Stepwise edits to a minibinder against arsenate reductase

The target was arsenate reductase from Roseobacteraceae.

Target sequence: MITLWHNPRCSKSRQTLGLIEQAKVDVTIRRYMDDAPTKAELLAASKALGLRPIDMMRTGEAKFKELNLSKTSSDDDLLRAMAEFPVLIERPIAFKGTAAIIGRPPEAIKPLWAGGASR

Starting binder sequence: GSNAEELWRLFMEMAAAKTDEAKADILRRMERVGKRAGMSEEDVKEFLRLVRELFSRAEKGEIEYDDVEMELFEAWPALDKYFPEYNQ

The two are predicted to dock like this:
């Protein structure tokens, strides 16, 4: 079972979903732009990715600059910002068990089912 | 497949296009997809105007190429009626 934080208006998100479907792997879609992750879910995502909150964000997004965020912002501030403004979340993110991978490129998520995700 | 799936391919092709000739061809194919999806002549013209503008912004680095479709539907939410797959 893979959970995908999906934006159907993003080509890499659609390509990633296509790879999961081609592999015949069960997927649950989280439309995170309409069903925003909580701060707690974002913290869990950061840990599953093995990334600091800043490294799972779209720092080139206008909202990021509008909020005066930077790489020196506290993790707490960054997690709150993503929960309030999900446009700030990098996409897509594929989750399986305790592991997560950002689908950029889309093929990066293949270890989640191709035996390479056994860790 | 669907009109949306063809449009998805055309957005990817446009992001990779290197020549004005390729871009013009892709825009003509987007026009045909829009007409097939039921857009009026006026709506097709506006659709293509927005696509040109958004890819120009992406080329200048003002937005990411992966954001063009999101920005399009933010600029014109009613496009959902022609391409409902963008909400699935």
């Amino acid at each position: 079972m893979i959970t995908l934080w999906h934006n159907p208006r993003c080509s890499k998100s659609r390509q990633t979903l296509g790879l999961i479907e081609q592999a015949k792997v069960d997927v649950t879609i989280r439309r995170y732009m309409d069903d925003a992750p909580t701060k707690a879910e974002l913290l869990a995502a950061s840990k599953a990715l093995g990334l600091r909150p800043i490294d799972m964000m779209r720092t080139g997004e206008a909202k990021f600059k509008e909020l005066n965020l930077s790489k020196t912002s506290s993790d707490d501030d960054l997690l709150r910002a993503m929960a309030e403004f999900p446009v700030l979340i990098e996409r897509p993110i594929a989750f399986k068990g305790t592991a997560a991978i950002i689908g950029r490129p889309p093929e990066a998520i293949k270890p989640l089912w191709a035996g390479g995700a056994s860790r | 497949g669907s009109n949306a799936e063809e449009l998805w391919r055309l957005f990817m092709e446009m992001a990779a296009a290197k020549t004005d000739e390729a871009k013009a061809d892709i825009l003509r194919r987007m026009e045909r997809v829009g007409k097939r999806a039921g857009m009026s002549e006026e709506d097709v013209k506006e659709f293509l105007r927005l696509v040109r503008e958004l890819f120009s912004r992406a080329e200048k680095g003002e937005i990411e190429y992966d954001d063009v479709e999101m920005e399009l539907f933010e600029a014109w939410p009613a496009l959902d009626k022609y391409f409902p797959e963008y909400n699935q």

All structures were predicted, and every binding outcome was computed from them rather than measured.

The first step, W8F, left computed binding about the same. In the binder's first helix, Trp8 had rested against target Arg14, and the smaller Phe8 ring did likewise, suggesting that either aromatic could serve. Binder Met70 lost its packing against target Val87 at no evident cost. The starting design remained the parent, the design on which further edits were made.

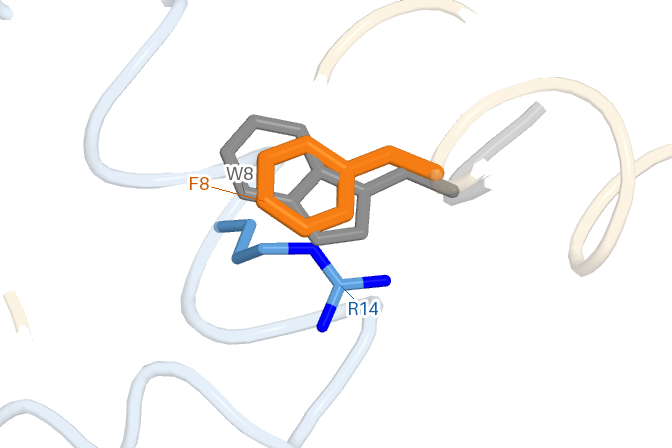
W8F beside target Arg14, with the old side chain in gray, the new one in orange and target residues in blue. Throughout, dashed lines are the polar contacts of just the one model drawn; the text follows the consensus of the predictions, so the two can differ.

The W8R/M12R/S56T/Y86L change greatly decreased predicted affinity, and no reliable complex emerged. It put arginines in the first helix near target Arg14, where repulsion was plausible, and removed the binder rings that had lain against target Arg14 and Arg9. Binder Ser56, in the third helix, had made no consistent contact. No single edit could be blamed.

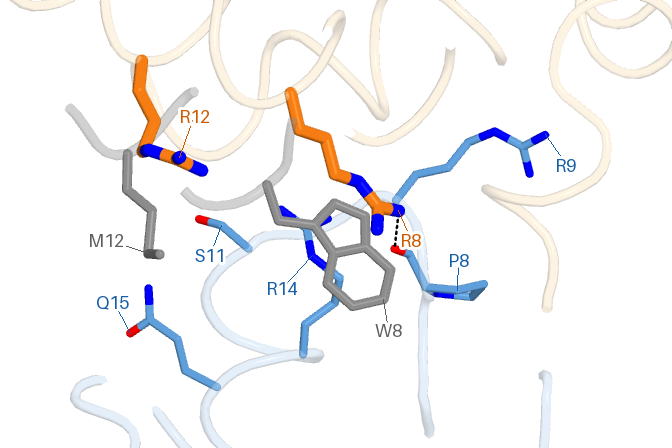
W8R and M12R near target Ser11, Arg14 and Gln15.

The parent was next modified through D66N, and its modelled affinity fell sharply. Asp66, in a binder loop, had formed salt bridges with target Lys12 and Arg104 and a hydrogen bond to target Ser11. Asparagine has nearly the same shape but is neutral, so the lack of a dependable binding mode pointed to a need for negative charge.

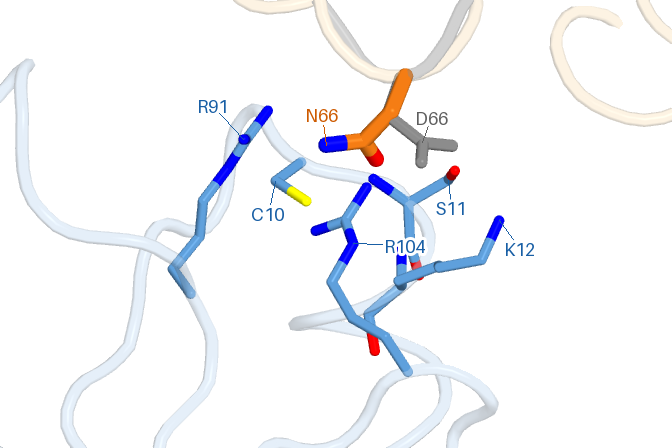
D66N overlaid on the parent's pose, with target Ser11, Lys12 and Arg104.

In silico, F73L raised affinity for the target. Phe73, in the binder's fourth helix, had packed against target Arg9, and Leu73 kept that contact, while binder Met70 lost its packing against target Val87. The smaller side chain may have fitted more easily, but the contacts did not explain the gain. This variant became the parent.

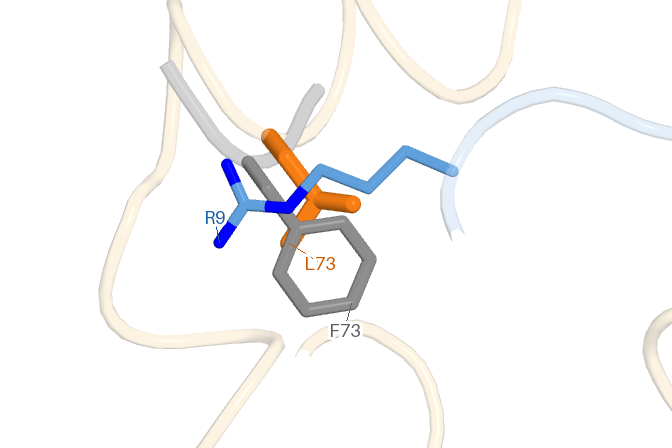
F73L beside target Arg9.

When E85K was examined, predicted binding was greatly diminished. Glu85, in the binder's C-terminal loop, had only grazed target Pro8, so direct contacts did not explain why the variant could not be placed reliably. Reversing a negative charge near an arginine-rich surface may have been responsible.

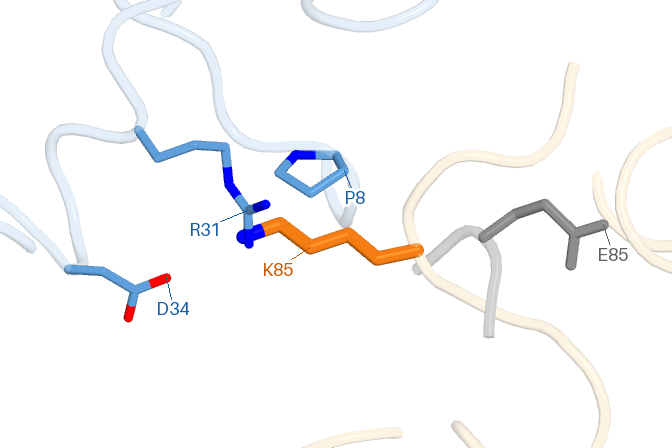
E85K overlaid on the parent's pose, with target Pro8, Arg31 and Asp34.

Edited by E69G, the binder was expected to bind far less strongly. Its Glu69 had reached from the fourth helix to form a salt bridge with target Arg14. Glycine removed the carboxylate and may also have loosened the helix, and the complex was left poorly defined.

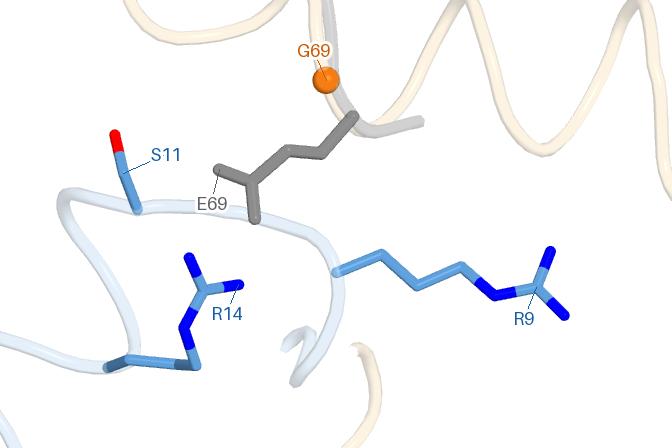
E69G with target Arg9, Ser11 and Arg14.

The computed result for M12F/Y86F/N87D/Q88L was much weaker binding, with no credible placement on the target. In the parent's terminal loop, Tyr86 had lain against target Arg9 and made a backbone hydrogen bond to it, while Asn87 had hydrogen-bonded to target Arg9 and, through the backbone, Arg31. Binder Met12 and Gln88 had made only glancing contacts. Disturbance around Arg9 was a plausible cause, although the edits were not separated.

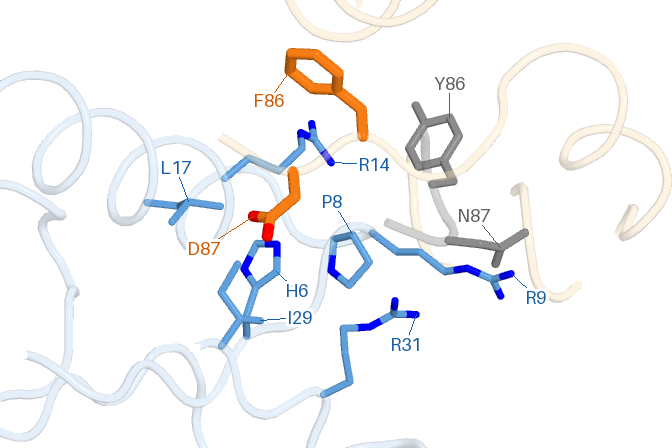
N87D and Y86F overlaid on the parent's pose, with target Pro8, Arg9 and Arg31.

Within the binder's fourth helix, M70Q/L73W greatly decreased predicted affinity. Met70 had only brushed the target, whereas Gln70 hydrogen-bonded to target Asn7, and Trp73 still lay against target Arg9. Binder Glu69 also gained packing against Arg9, and binder Gln88 a backbone hydrogen bond to target Arg31. These contacts did not explain the loss, which might have reflected crowding by tryptophan or the cost of burying a polar amide.

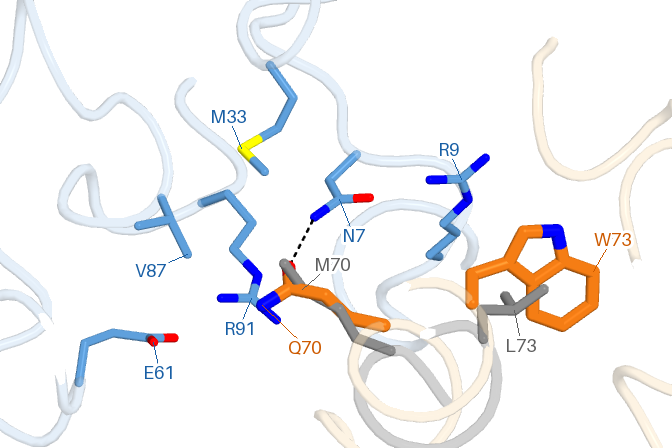
M70Q and L73W with target Asn7, Arg9, Met33 and Val87.

With M12K/D67E/L73F/Y86F, modelled affinity fell steeply and the binder's position became uncertain. Asp67, in its fourth helix, had formed salt bridges with target Arg58 and Arg91, a geometry that the longer glutamate may not have matched. However, the step also undid the favorable Leu73 edit, added a positive charge near target Gln15 and removed the hydroxyl of binder Tyr86.

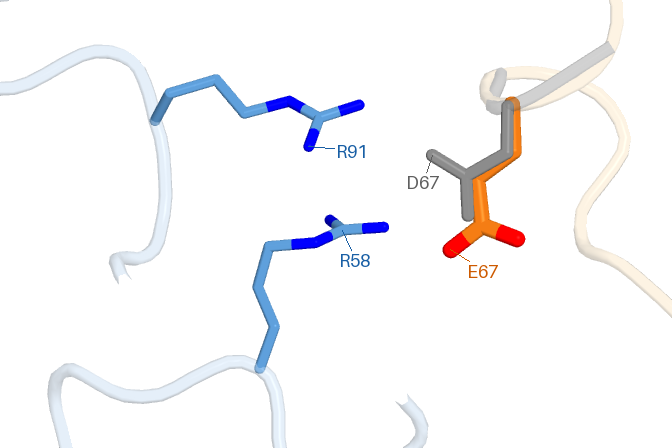
D67E overlaid on the parent's pose, with target Arg58 and Arg91.

In silico, D66P/E69L/D80T/Y86K lowered affinity by a wide margin, leaving no trustworthy complex. The binder gave up Asp66, which had paired with target Lys12 and Arg104, Glu69, which had paired with target Arg14, and Asp80 in the fifth helix, which had paired with target Arg9. A lysine in place of the ring beside Arg9 probably worsened the charge mismatch.

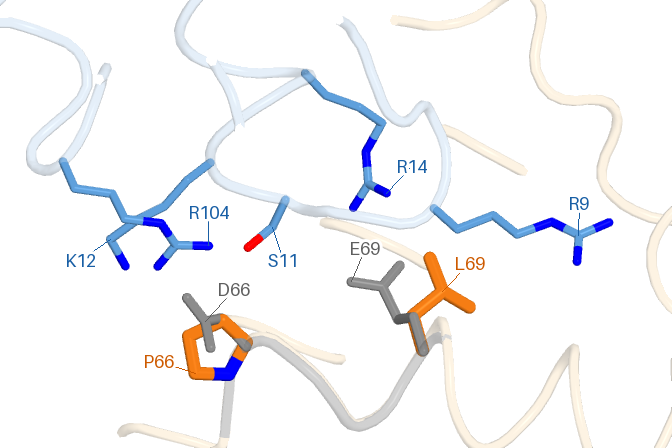
D66P and E69L overlaid on the parent's pose, with target Lys12, Arg14 and Arg104.

The next step examined D80K/Y86P, and predicted binding was severely diminished. Both binder residues had engaged target Arg9, Asp80 by a salt bridge and Tyr86 by packing and a backbone hydrogen bond. Lysine reversed the charge, while proline removed the aromatic ring and constrained the backbone. Either could have accounted for the lack of a settled binding mode.

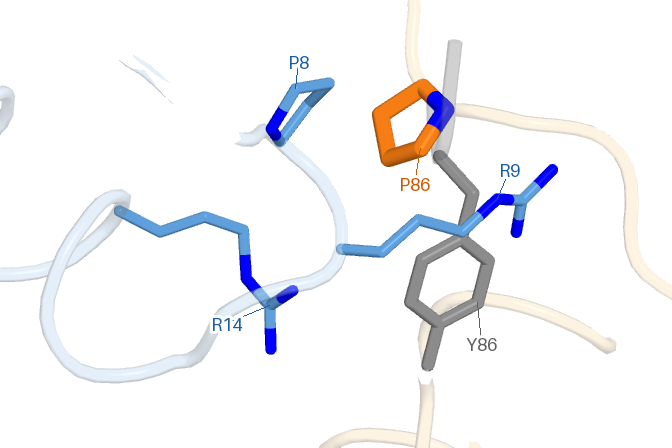
Y86P with target Pro8, Arg9 and Arg14.

Carrying D66P/D67S/Y86D/Q88E, the binder was expected to bind much less strongly, and it could not be positioned with confidence. It lost the acids facing target Lys12, Arg104, Arg58 and Arg91, along with the ring against target Arg9. New acids in the terminal loop did not compensate, suggesting that overall charge could not stand in for specific contacts.

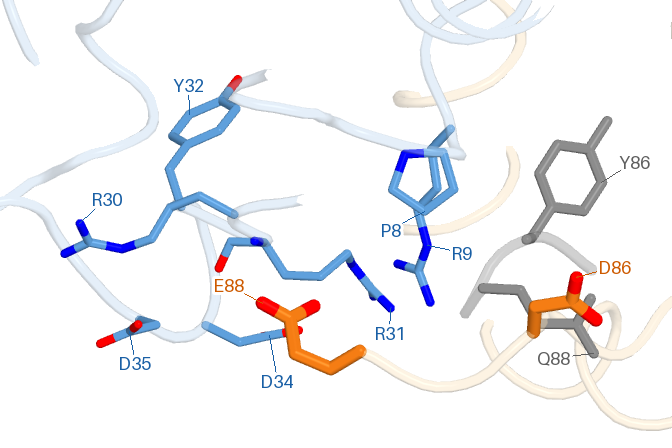
Y86D and Q88E overlaid on the parent's pose, with target Arg9, Arg31 and Asp34.

For N87L, the computation gave far weaker binding and no well-defined complex. Binder Asn87 had hydrogen-bonded to target Arg9 and made a backbone hydrogen bond to target Arg31. Leucine is similar in size but nonpolar, so this loop position appeared to prefer a polar side chain.

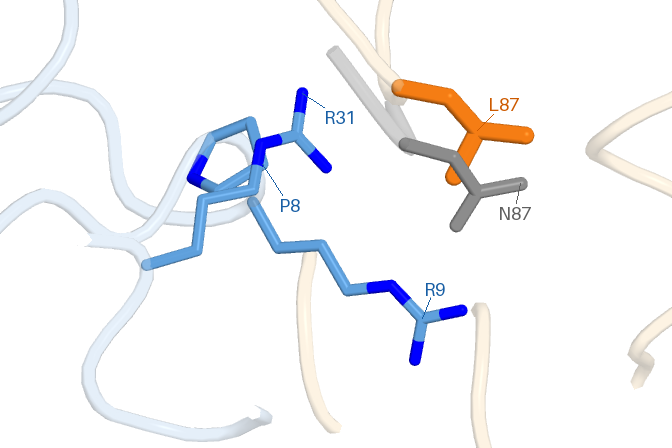
N87L with target Pro8, Arg9 and Arg31.

The F11M/D25R/L73H/D80E change sharply decreased predicted affinity and left the binding mode unresolved. Binder Phe11 and Asp25, in the first and second helices, had no persistent target contact, whereas binder Leu73 and Asp80 had both met target Arg9. The more polar histidine may have spoiled that packing, but effects of the other edits, including on the binder's fold, could not be excluded.

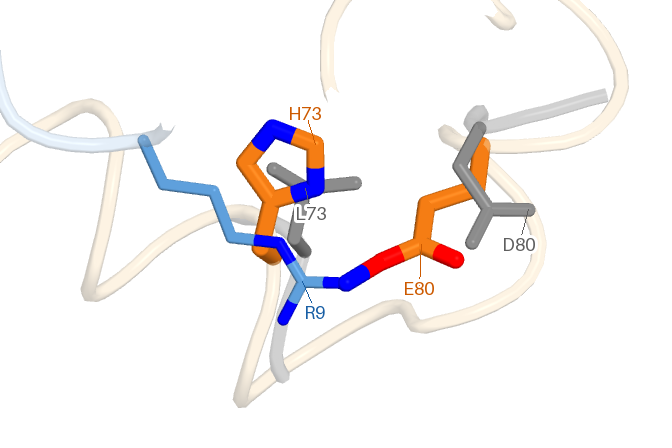
L73H and D80E beside target Arg9.

The parent, still bearing only F73L, was modified through W8F/M12E, and its modelled affinity rose. Binder Met12 had merely skimmed target Gln15, whereas Glu12 packed against it and formed a hydrogen bond, as suits a carboxylate beside an amide. Phe8 kept the contact with target Arg14, and binder Asp66 gained packing against target Cys10. Because W8F alone had been neutral in the starting design, M12E was the likelier source of the gain. Both edits were carried forward.

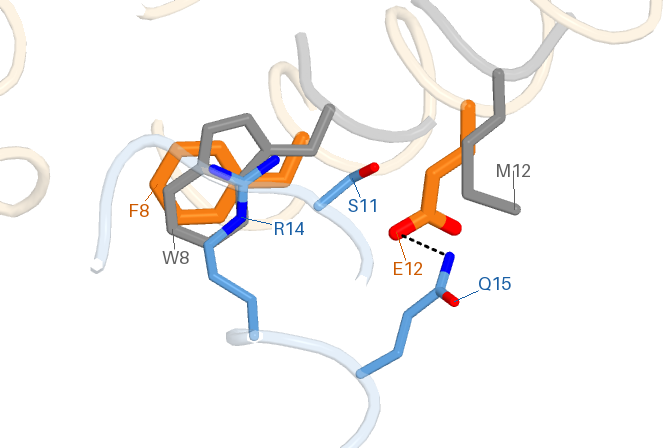
M12E and W8F with target Ser11, Arg14 and Gln15.

In silico, N87Q lowered affinity relative to this new parent. Binder Gln87 kept the backbone hydrogen bond to target Arg31 but lost the hydrogen bond to target Arg9, perhaps because the extra methylene displaced its amide. The parent was retained.

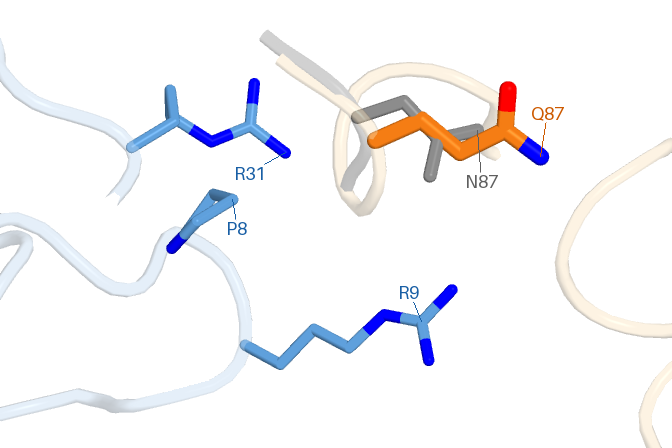
N87Q with target Pro8, Arg9 and Arg31.

When V51I/D80E/N87Q/Q88F was examined, predicted binding was enhanced. The binder's terminal Gln88 had made a backbone hydrogen bond to target Arg31, and Phe88 instead nestled against target Pro8, Arg9, Met33 and Asp34. Binder Glu80 preserved the salt bridge with Arg9, Gln87 again kept only its backbone bond to Arg31, and Ile51 in the third helix made no lasting target contact. Since N87Q alone had been unfavorable, the new aromatic packing plausibly outweighed it, although Q88F was never isolated. All four edits passed into the parent.

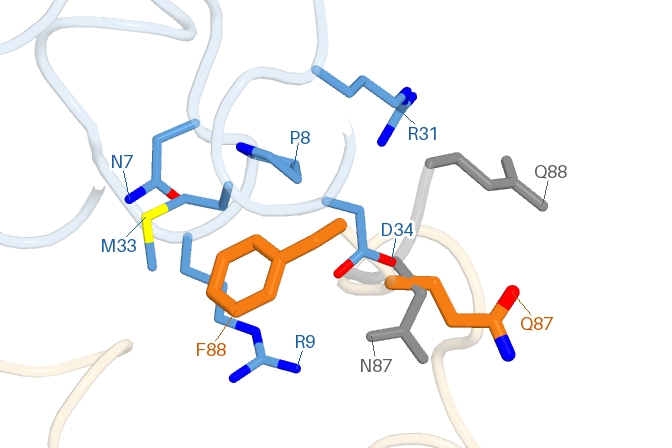
Q88F and N87Q with target Pro8, Arg9, Arg31, Met33 and Asp34, the old binder overlaid on the new pose.

Edited by Y86L, this binder was expected to bind far less strongly, and no convincing complex was obtained. Its Tyr86 had packed against target Arg9 and made a backbone hydrogen bond to it. Leucine is hydrophobic but lacks both the hydroxyl and the flat ring that can lie along an arginine, which may explain the loss.

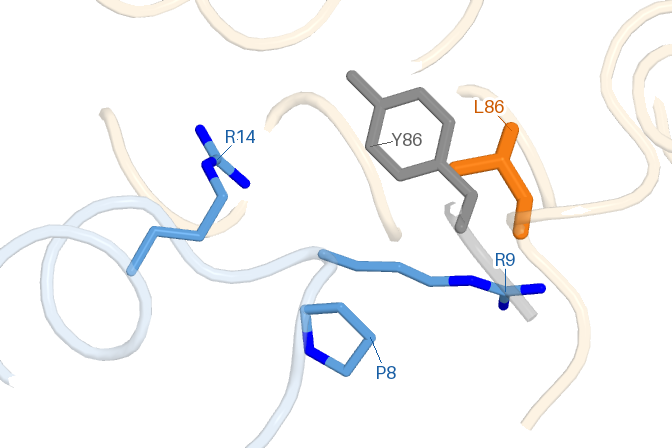
Y86L with target Pro8, Arg9 and Arg14.

Computed binding for E69A was much weaker, with no reliable placement of the binder. The edit removed the acid that paired with target Arg14. Alanine favors helices, so the similar result with glycine was probably due more to the missing salt bridge than to flexibility.

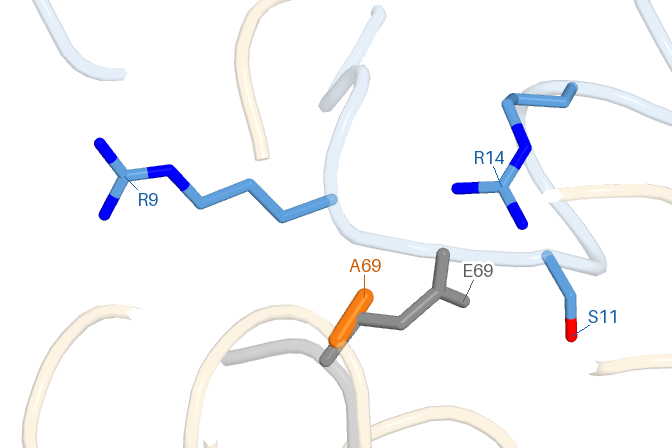
E69A overlaid on the parent's pose, with target Arg9, Ser11 and Arg14.

The best design overall carried W8F/M12E/V51I/F73L/D80E/N87Q/Q88F. It was predicted to bind far better than the starting design, and its interface was modelled with confidence.

Final binder sequence: GSNAEELFRLFEEMAAAKTDEAKADILRRMERVGKRAGMSEEDVKEFLRLIRELFSRAEKGEIEYDDVEMELLEAWPALEKYFPEYQF

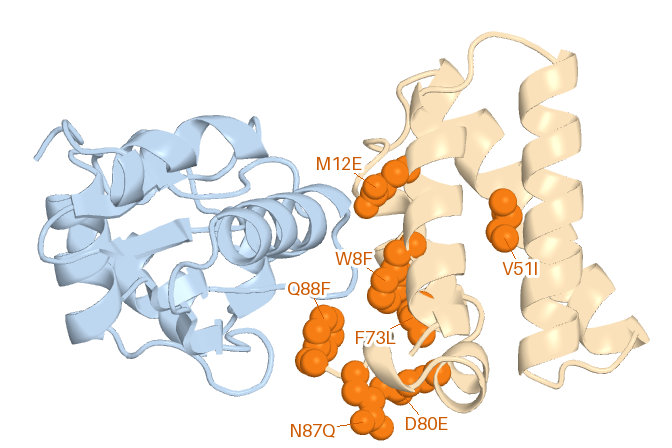
The whole final complex, with the target in pale blue, the binder in pale orange and side chains that differ from the start as orange spheres.

The predictions favored a binder that met this target's basic residues with well-placed acids. In the final design, binder Asp66 paired with target Arg104, Asp67 with target Arg58 and Arg91 (despite the like charge of target Glu61 nearby), Glu69 with target Arg14, and Glu80 with target Arg9. Single edits supported the need for an acid at binder positions 66 and 69, while either aspartate or glutamate formed the bridge at 80.

The predictions also favored surrounding target Arg9 with binder Met70, Leu73 and Tyr86, and probably with a Phe88 ring that reached target Pro8 and Met33. Binder position 87 suited an amide, with asparagine ahead of glutamine when compared directly. In the first helix, either tryptophan or phenylalanine at 8 served against target Arg14, and glutamate at 12 appeared to suit target Gln15. The changes to avoid, according to the predictions, were neutralizing the paired acids, adding positive charge near the interface, placing leucine at 86 or 87, and combining glutamine at 70 with tryptophan at 73.